# Nanobody variants against a viral GroES

The target was co-chaperonin GroES from an uncultured virus.

Target sequence: MADAKLDFQPYGGWVILPNPAAKKRESGIILEDDVANKLRTNVLEVLAVGPDCRQTQVGDTVMVDPSSEAMIVHINEVSYLFVNEFQILGKF

Starting nanobody, numbered sequentially rather than by an antibody scheme: QVQLVQSGGGLVQAGGSLRLSCAASVRLSSNYLLGWYRQAPGKQRELVADIDSAGDAIYADSGKGRFTISRDNAKNTVYLQMNRLKPEDTAVYYCHAVNILFGGNVAWGQGTQVTVSS

Here is the predicted structure of the unmutated complex.
Amino acid sequence: MADAKLDFQPYGGWVILPNPAAKKRESGIILEDDVANKLRTNVLEVLAVGPDCRQTQVGDTVMVDPSSEAMIVHINEVSYLFVNEFQILGKF
Amino acid sequence: QVQLVQSGGGLVQAGGSLRLSCAASVRLSSNYLLGWYRQAPGKQRELVADIDSAGDAIYADSGKGRFTISRDNAKNTVYLQMNRLKPEDTAVYYCHAVNILFGGNVAWGQGTQVTVSS
């Protein structure tokens, strides 16, 4: 079952994703993990989409271009990634 | 590959202050989480503080209230201001950078000795 939706509506082609570092930061664990899930830090579930998004919907699992710049935004003390839809390589 | 070059550190009397700096060899995107770790002899390396590109900082209890992390995204540099230093702060301090979208892309600085005399 999907969690409650983020109560924030992005504009344009913005896509909101969870920040993959958030849990690790709060635990104090060194973020130098060598496990396979490092490669999956750019595979994320879409939390919200702007009205100009054409191929991306809430609930999609997307792969983000890790070389592109994501914007980190804190909303109600929770950090999220804001990317534009063109920074998404594809979805599963 | 990101290289991190540290400066600062040294010997200081208890109650004193030091400022550590760490500059990246290349411009770091907003995807990077920057931080400081330390390792005293015979102990595990432990988090001191980290800071994301939005300026949100997390501090370990050992330095909370005495240490301040900051970053200058334009200069690709992270700083650690250490005030009211105690002998137990004696350690080698390492800066750390990780790309949050590609966690295997991590870098460590060379290490800087901080020695706090009583």
């Amino acid at each position: 079952m999907a969690d409650a939706k983020l109560d924030f509506q992005p504009y344009g082609g913005w896509v909101i994703l969870p920040n993959p570092a958030a849990k690790k930061r709060e635990s104090g664990i060194i973020l130098e993990d060598d496990v396979a899930n490092k490669l999956r830090t750019n595979v994320l579930e879409v939390l919200a989409v702007g009205p100009d998004c054409r191929q991306t919907q809430v609930g999609d699992t997307v792969m983000v271009d890790p070389s592109s710049e994501a914007m980190i935004v804190h909303i109600n003390e929770v950090s999220y990634l804001f990317v534009n839809e063109f920074q998404i390589l594809g979805k599963f | 590959q990101v290289q991190l070059v540290q400066s600062g550190g040294g010997l200081v009397q208890a109650g004193g202050s030091l400022r550590l700096s760490c500059a990246a060899s290349v411009r770091l995107s907003s995807n990077y989480l920057l931080g400081w770790y330390r390792q005293a002899p015979g102990k595990q390396r432990e988090l001191v503080a980290d800071i994301d590109s939005a300026g949100d900082a997390i501090y370990a209890d050992s330095g909370k209230g005495r240490f301040t992390i900051s970053r200058d995204n334009a200069k690709n540099t992270v700083y650690l201001q250490m005030n009211r230093l105690k002998p137990e702060d004696t350690a080698v301090y390492y800066c750390h950078a990780v790309n949050i979208l590609f966690g295997g892309n991590v870098a460590w600085g060379q290490g800087t000795q901080v020695t706090v005399s009583s």

All structures and binding effects here were predicted by a model, and experiments might show something different.

## 1. Positions 30 and 106

The mutations were S to E at position 30 (CDR1) and V to P at position 106 (CDR3). Binder S30 had hydrogen-bonded to target E69 and the A70 backbone, while V106 had no stable contact.

The modelled interaction got weaker. Binder E30 only grazed the target and P106 stayed clear of it. An acid beside target E69 may have been repelled, though proline could also have altered CDR3.

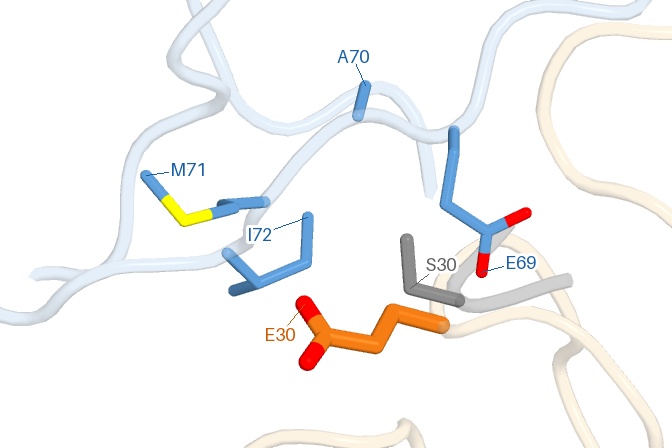
S to E at position 30 near target E69, A70 and M71, with the old side chain gray, the new one orange and target residues blue. Only one of the repeated predictions is pictured each time, with dashes for its possible hydrogen bonds; the description keeps to bonds found in a majority of the models.

## 2. Positions 53 and 100

This variant combined S to M at position 53 (CDR2) with I to Q at position 100 (CDR3). Binder S53 had brushed target I72, and I100 had rested against target A21, I72 and L81.

It came out far behind in the prediction. No reliable binding geometry emerged, so new contacts could not be read. A polar amide plausibly suited that hydrophobic patch poorly.

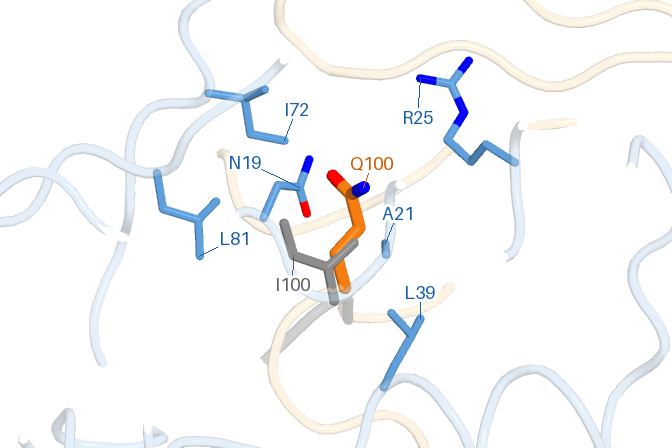
I to Q at position 100, with target A21, I72 and L81.

## 3. Positions 102 and 103

CDR3 received F to D at position 102 and G to F at position 103. Binder F102 had leaned on target L39, its backbone bonding to T41, while G103 had skimmed target K38 and T41.

The pair was computed to be favorable and became the template. Binder D102 kept the backbone bond, and F103 lay against target K24, L31, L39 and T41. Moving the ring along the loop may have covered more nonpolar surface.

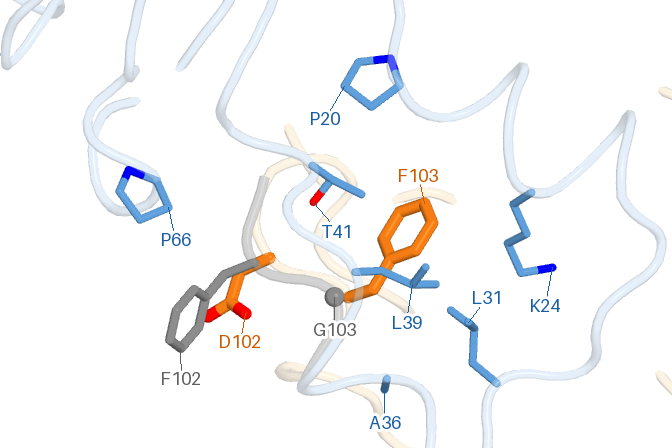
F to D at position 102 and G to F at position 103, with target K24, L31, L39 and T41.

## 4. Positions 30 and 103

Next came S to I at position 30 and F to V at position 103. Binder S30 had hydrogen-bonded to target E69 and A70, and F103 had covered target K24, L31, L39 and T41.

The variant was inferior by the score. Binder I30 touched target E69, A70 and M71 without hydrogen bonds, and V103 reached only target L39 and T41. Either loss could have mattered.

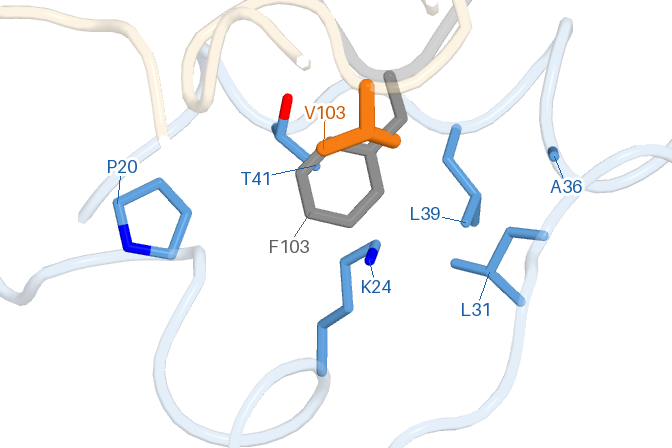
F to V at position 103, with target K24, L31, L39 and T41.

## 5. Positions 98 and 100

The CDR3 mutations were V to W at position 98 and I to M at position 100. Binder V98 had contacted target K24 and L31, and I100 had met target P20, A21 and I72.

The modelled interaction weakened. Binder W98 lay on target A21, K24 and T41, while M100 lost target I72. Binder N99 and L101 also lost hydrogen bonds, suggesting that the larger or longer side chains displaced the loop.

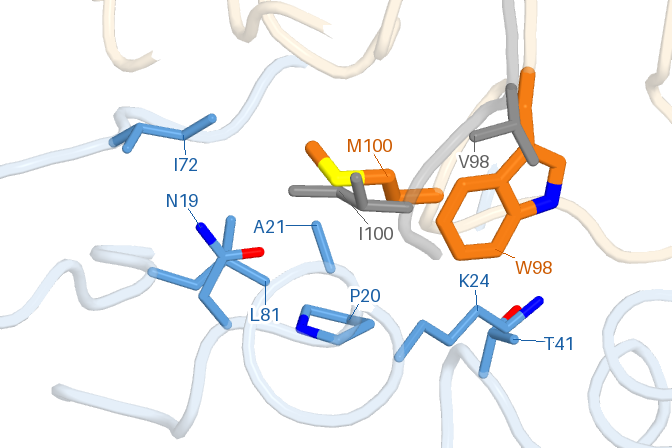
V to W at position 98 and I to M at position 100, with target A21, K24, T41 and I72.

## 6. Positions 30 and 103

This variant carried S to N at position 30 and F to L at position 103. Binder S30 had bonded to target E69 and A70, while F103 had spanned target K24, L31, L39 and T41.

It came out ahead in the prediction, and both mutations were carried forward. Binder N30 bonded to target E69 through side chain and backbone, L103 retained only target T41, and binder D52 regained a salt bridge with target R25. These polar gains may have outweighed the reduced packing.

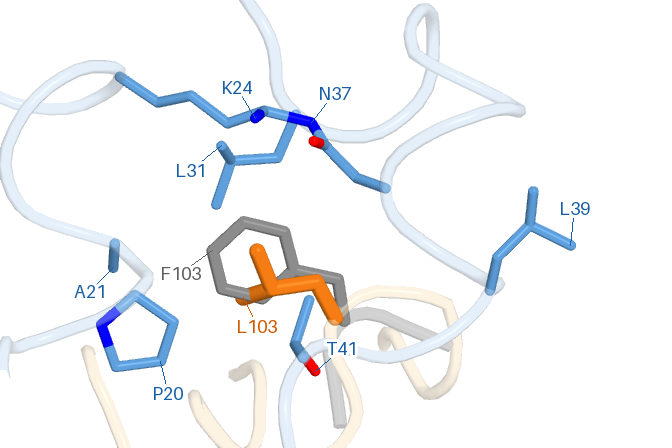
F to L at position 103, with target K24, L31, L39 and T41.

## 7. Positions 58 and 98

I to M at position 58 (CDR2) was paired with V to T at position 98. Binder I58 had rested on target R25, and V98 had grazed target L31.

The modelled interaction got much weaker. Binder M58 still touched target R25, T98 had no stable contact, and binder L33 and D52 stopped packing against that arginine. Looser enclosure of it may have contributed, but hardly explained so large a drop.

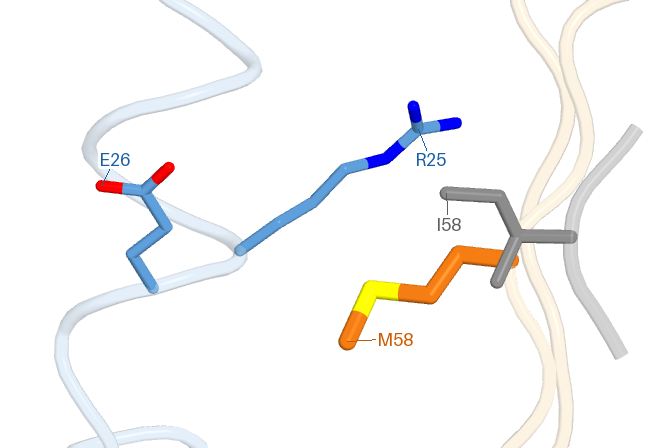
I to M at position 58, with target R25 and E26.

## 8. Positions 52 and 58

CDR2 received D to G at position 52 and I to F at position 58. Binder D52 had formed a salt bridge with target R25 and a hydrogen bond with H74, and had touched I72. Binder I58 had flanked the same arginine.

This was computed to be highly unfavorable. Binder F58 kept its contact, but G52 scarcely reached target R25, and CDR1 lost bonds to target E69. Removing the carboxylate was a likely cause.

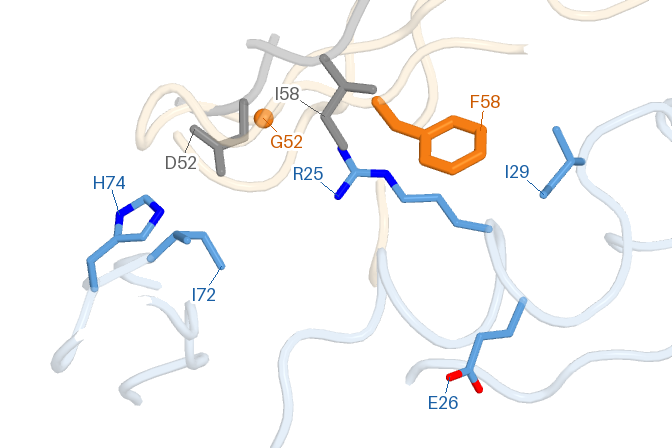
D to G at position 52 and I to F at position 58, with target R25, I72 and H74.

## 9. Positions 102 and 103

The mutations were D to S at position 102 and L to K at position 103. Both original residues had engaged target T41, D102 through its backbone and L103 through packing.

The variant came out behind in the prediction. Both replacements only skimmed target T41, and binder N31, N99 and L101 lost contacts with target P66. A charged lysine may have been ill suited to a position near nonpolar surface.

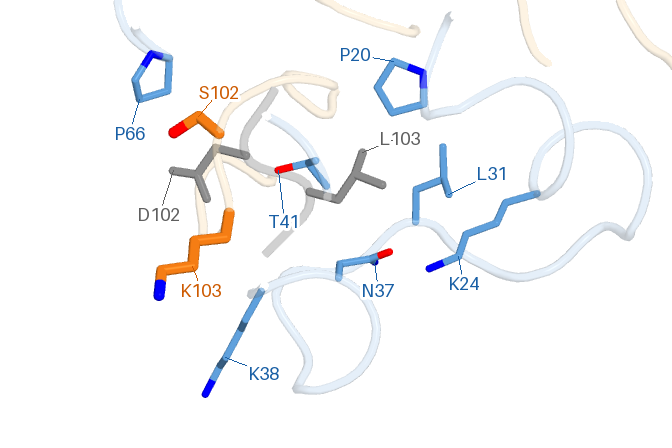
D to S at position 102 and L to K at position 103, with target N37, T41 and P66.

## 10. Positions 52 and 101

D to W at position 52 accompanied L to T at position 101 (CDR3). Binder D52 had bonded to target R25 and H74. Binder L101 had sat against target N42, P66 and L81, its backbone bonding to T41.

The result was far inferior by the score. Binder W52 lay on target N19, P20, A21, I72 and S79, while T101 engaged only target P66. The added aromatic packing apparently could not replace the lost polar bonds and leucine contacts.

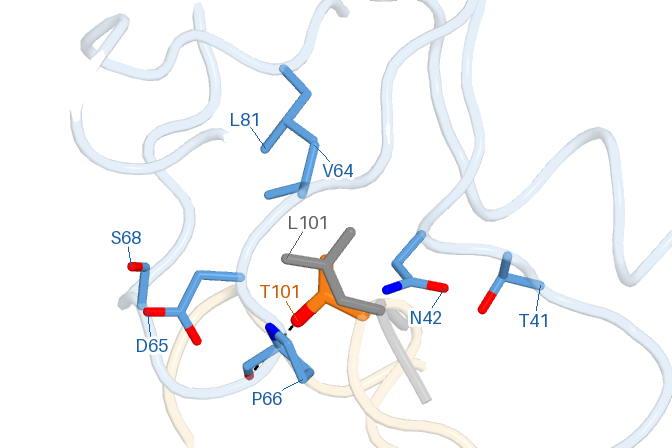
L to T at position 101, with target T41, N42, P66 and L81.

## 11. Positions 52 and 58

This variant combined D to G at position 52 with I to T at position 58. Both original residues had contacted target R25, and binder D52 had also reached target I72 and H74.

The modelled interaction became far weaker. Binder T58 added a hydrogen bond to target R25, but G52 hardly touched it. Every replacement of binder D52 had accompanied a large drop, implicating the aspartate, although it was never mutated alone.

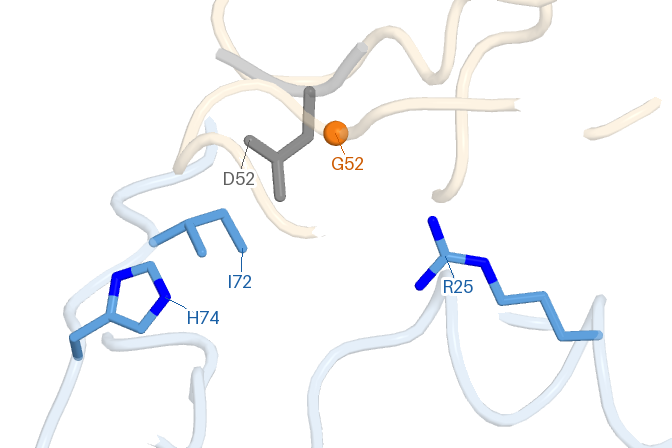
D to G at position 52, with target R25, I72 and H74.

## 12. Positions 57 and 58

The CDR2 mutations were A to V at position 57 and I to L at position 58. Binder A57 had brushed target R25, and I58 had pressed against it.

The pair was computed to be unfavorable. Both replacements kept similar contacts, while binder D52 lost its packing on target R25. The contacts offered little further explanation.

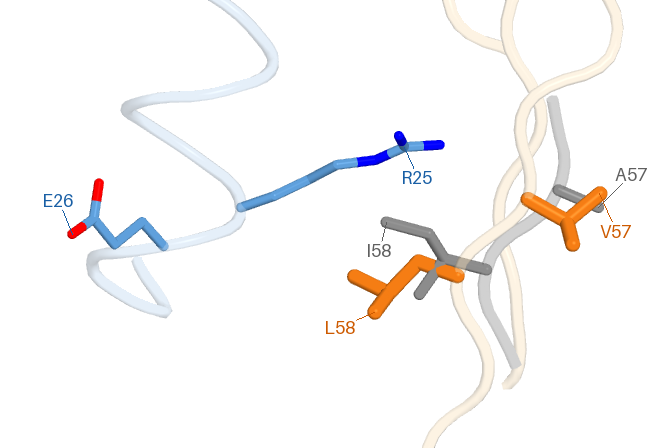
A to V at position 57 and I to L at position 58, with target R25 and E26.

## 13. Positions 29 and 51

S to F at position 29 (CDR1) came with I to D at position 51 (CDR2). Binder S29 had touched target E69, and I51 had grazed target R25.

The variant fell far behind in the prediction. Binder F29 found no stable partner, D51 still only grazed target R25, and binder R27 and N30 lost their bonds to target E69. The ring may have rearranged CDR1, or a charge at the usually buried position 51 may have disturbed the fold.

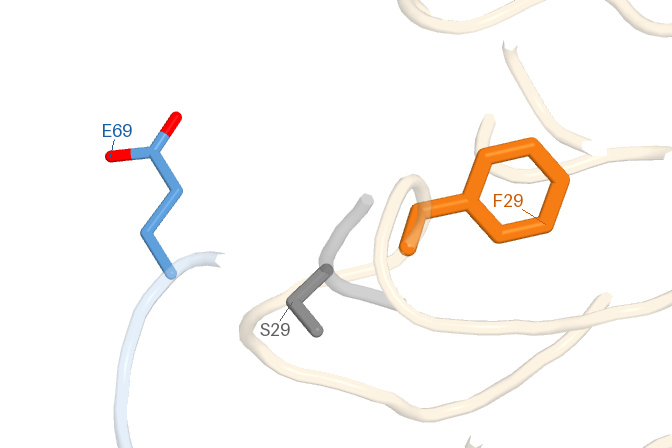
S to F at position 29, with target E69.

## 14. Positions 30 and 58

The mutations were N to S at position 30 and I to N at position 58. Binder N30 had hydrogen-bonded to target E69, and I58 had lain against target R25.

The modelled interaction was about unchanged, and the template was retained. Binder S30 bonded to the backbone of target A70, and N58 to that of target R25. These bonds may have compensated for the lost contacts.

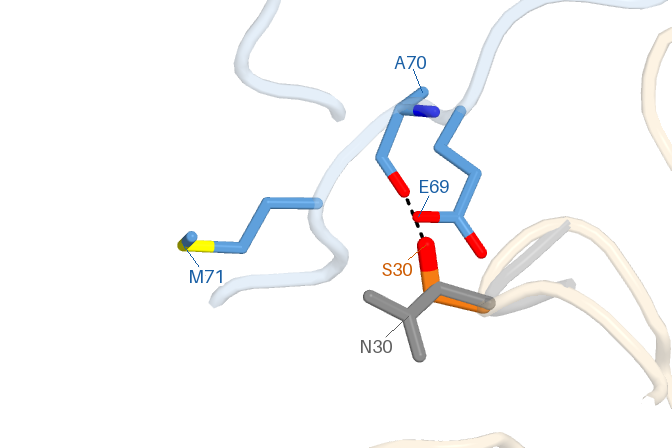
N to S at position 30, with target E69, A70 and M71.

## 15. Positions 57 and 100

A to Q at position 57 was combined with I to L at position 100. Binder A57 had skimmed target R25, while I100 had contacted target A21, I72 and L81.

The variant was inferior by the score. Binder Q57 made no lasting contact, and L100 kept only target A21 and its backbone bond to T41. Contacts with target R25, I30 and P66 were lost elsewhere, so leucine's different branching may have shifted the binder.

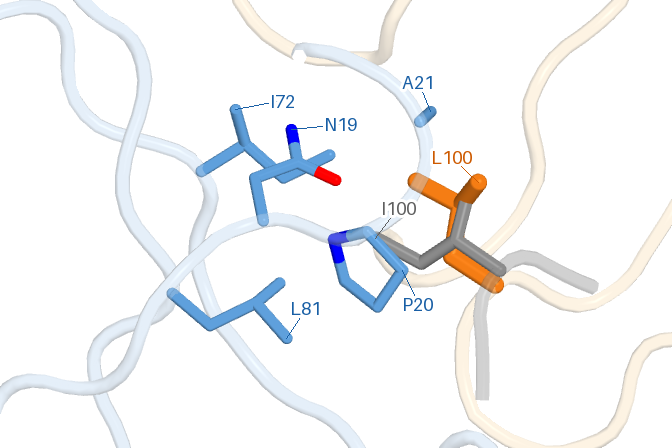
I to L at position 100, with target A21, I72 and L81.

## 16. Positions 100 and 105

CDR3 received I to V at position 100 and N to D at position 105. Binder I100 had met target A21, I72 and L81, and N105 had no stable contact.

The modelled interaction got stronger, and this variant became the template. Binder V100 kept only target A21 and the backbone bond to T41, as L100 had, and D105 stayed off the target. The contacts did not explain the gain, though valine's compact β-branched shape or the added charge might have helped.

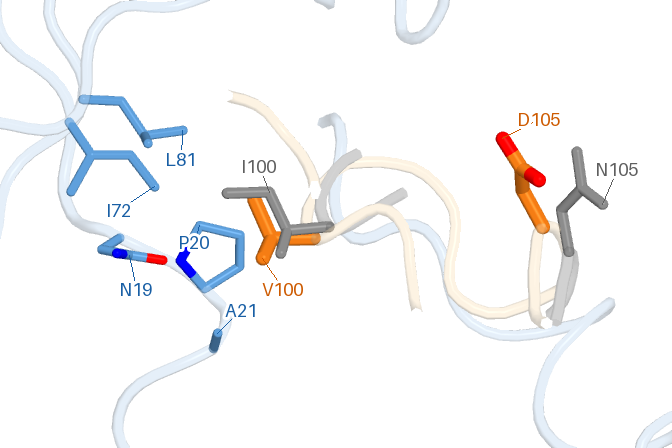
I to V at position 100 and N to D at position 105, with target A21, I72 and L81.

## The resulting design

Variant 16 was the best overall and came out far ahead of the start, with a confidently predicted interface. It carried the new binder residues N30, V100, D102, L103 and D105.

Final sequence: QVQLVQSGGGLVQAGGSLRLSCAASVRLSNNYLLGWYRQAPGKQRELVADIDSAGDAIYADSGKGRFTISRDNAKNTVYLQMNRLKPEDTAVYYCHAVNVLDLGDVAWGQGTQVTVSS

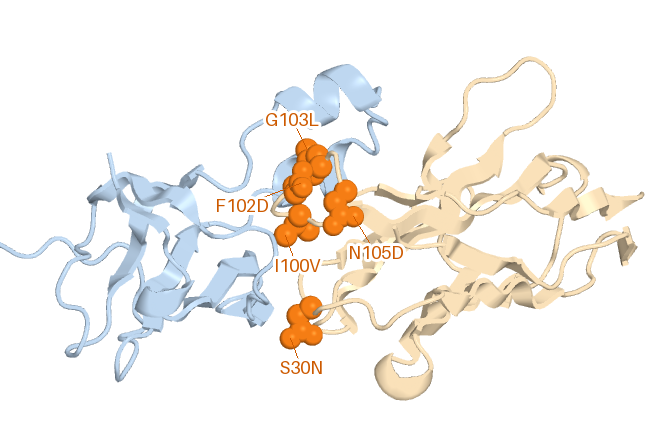
The whole final complex, with the target pale blue, the binder pale orange and side chains differing from the start as orange spheres.

## What the predictions favored

Because mutations came in pairs, single-position preferences remained inferences. The predictions favored acids around target R25, supplied by binder D50, D52 and D56, with L33 and I58 packed alongside. At target E69 they favored a salt bridge from binder R27 and small polar residues, S at position 29 and N or S at position 30.

In CDR3, the backbone of binder positions 100 to 102 bonded to target T41. The favored side chains were β-branched V or I at position 100 against target A21, L at position 101 against target P66 and L81, and a sizeable hydrophobic L or F at position 103. Framework residues Y37, R45 and W108 covered target I30.

The predictions argued against replacing binder D52, placing an acid or a hydrophobic residue opposite target E69, adding bulk at position 98, or putting Q at position 100 or K at position 103.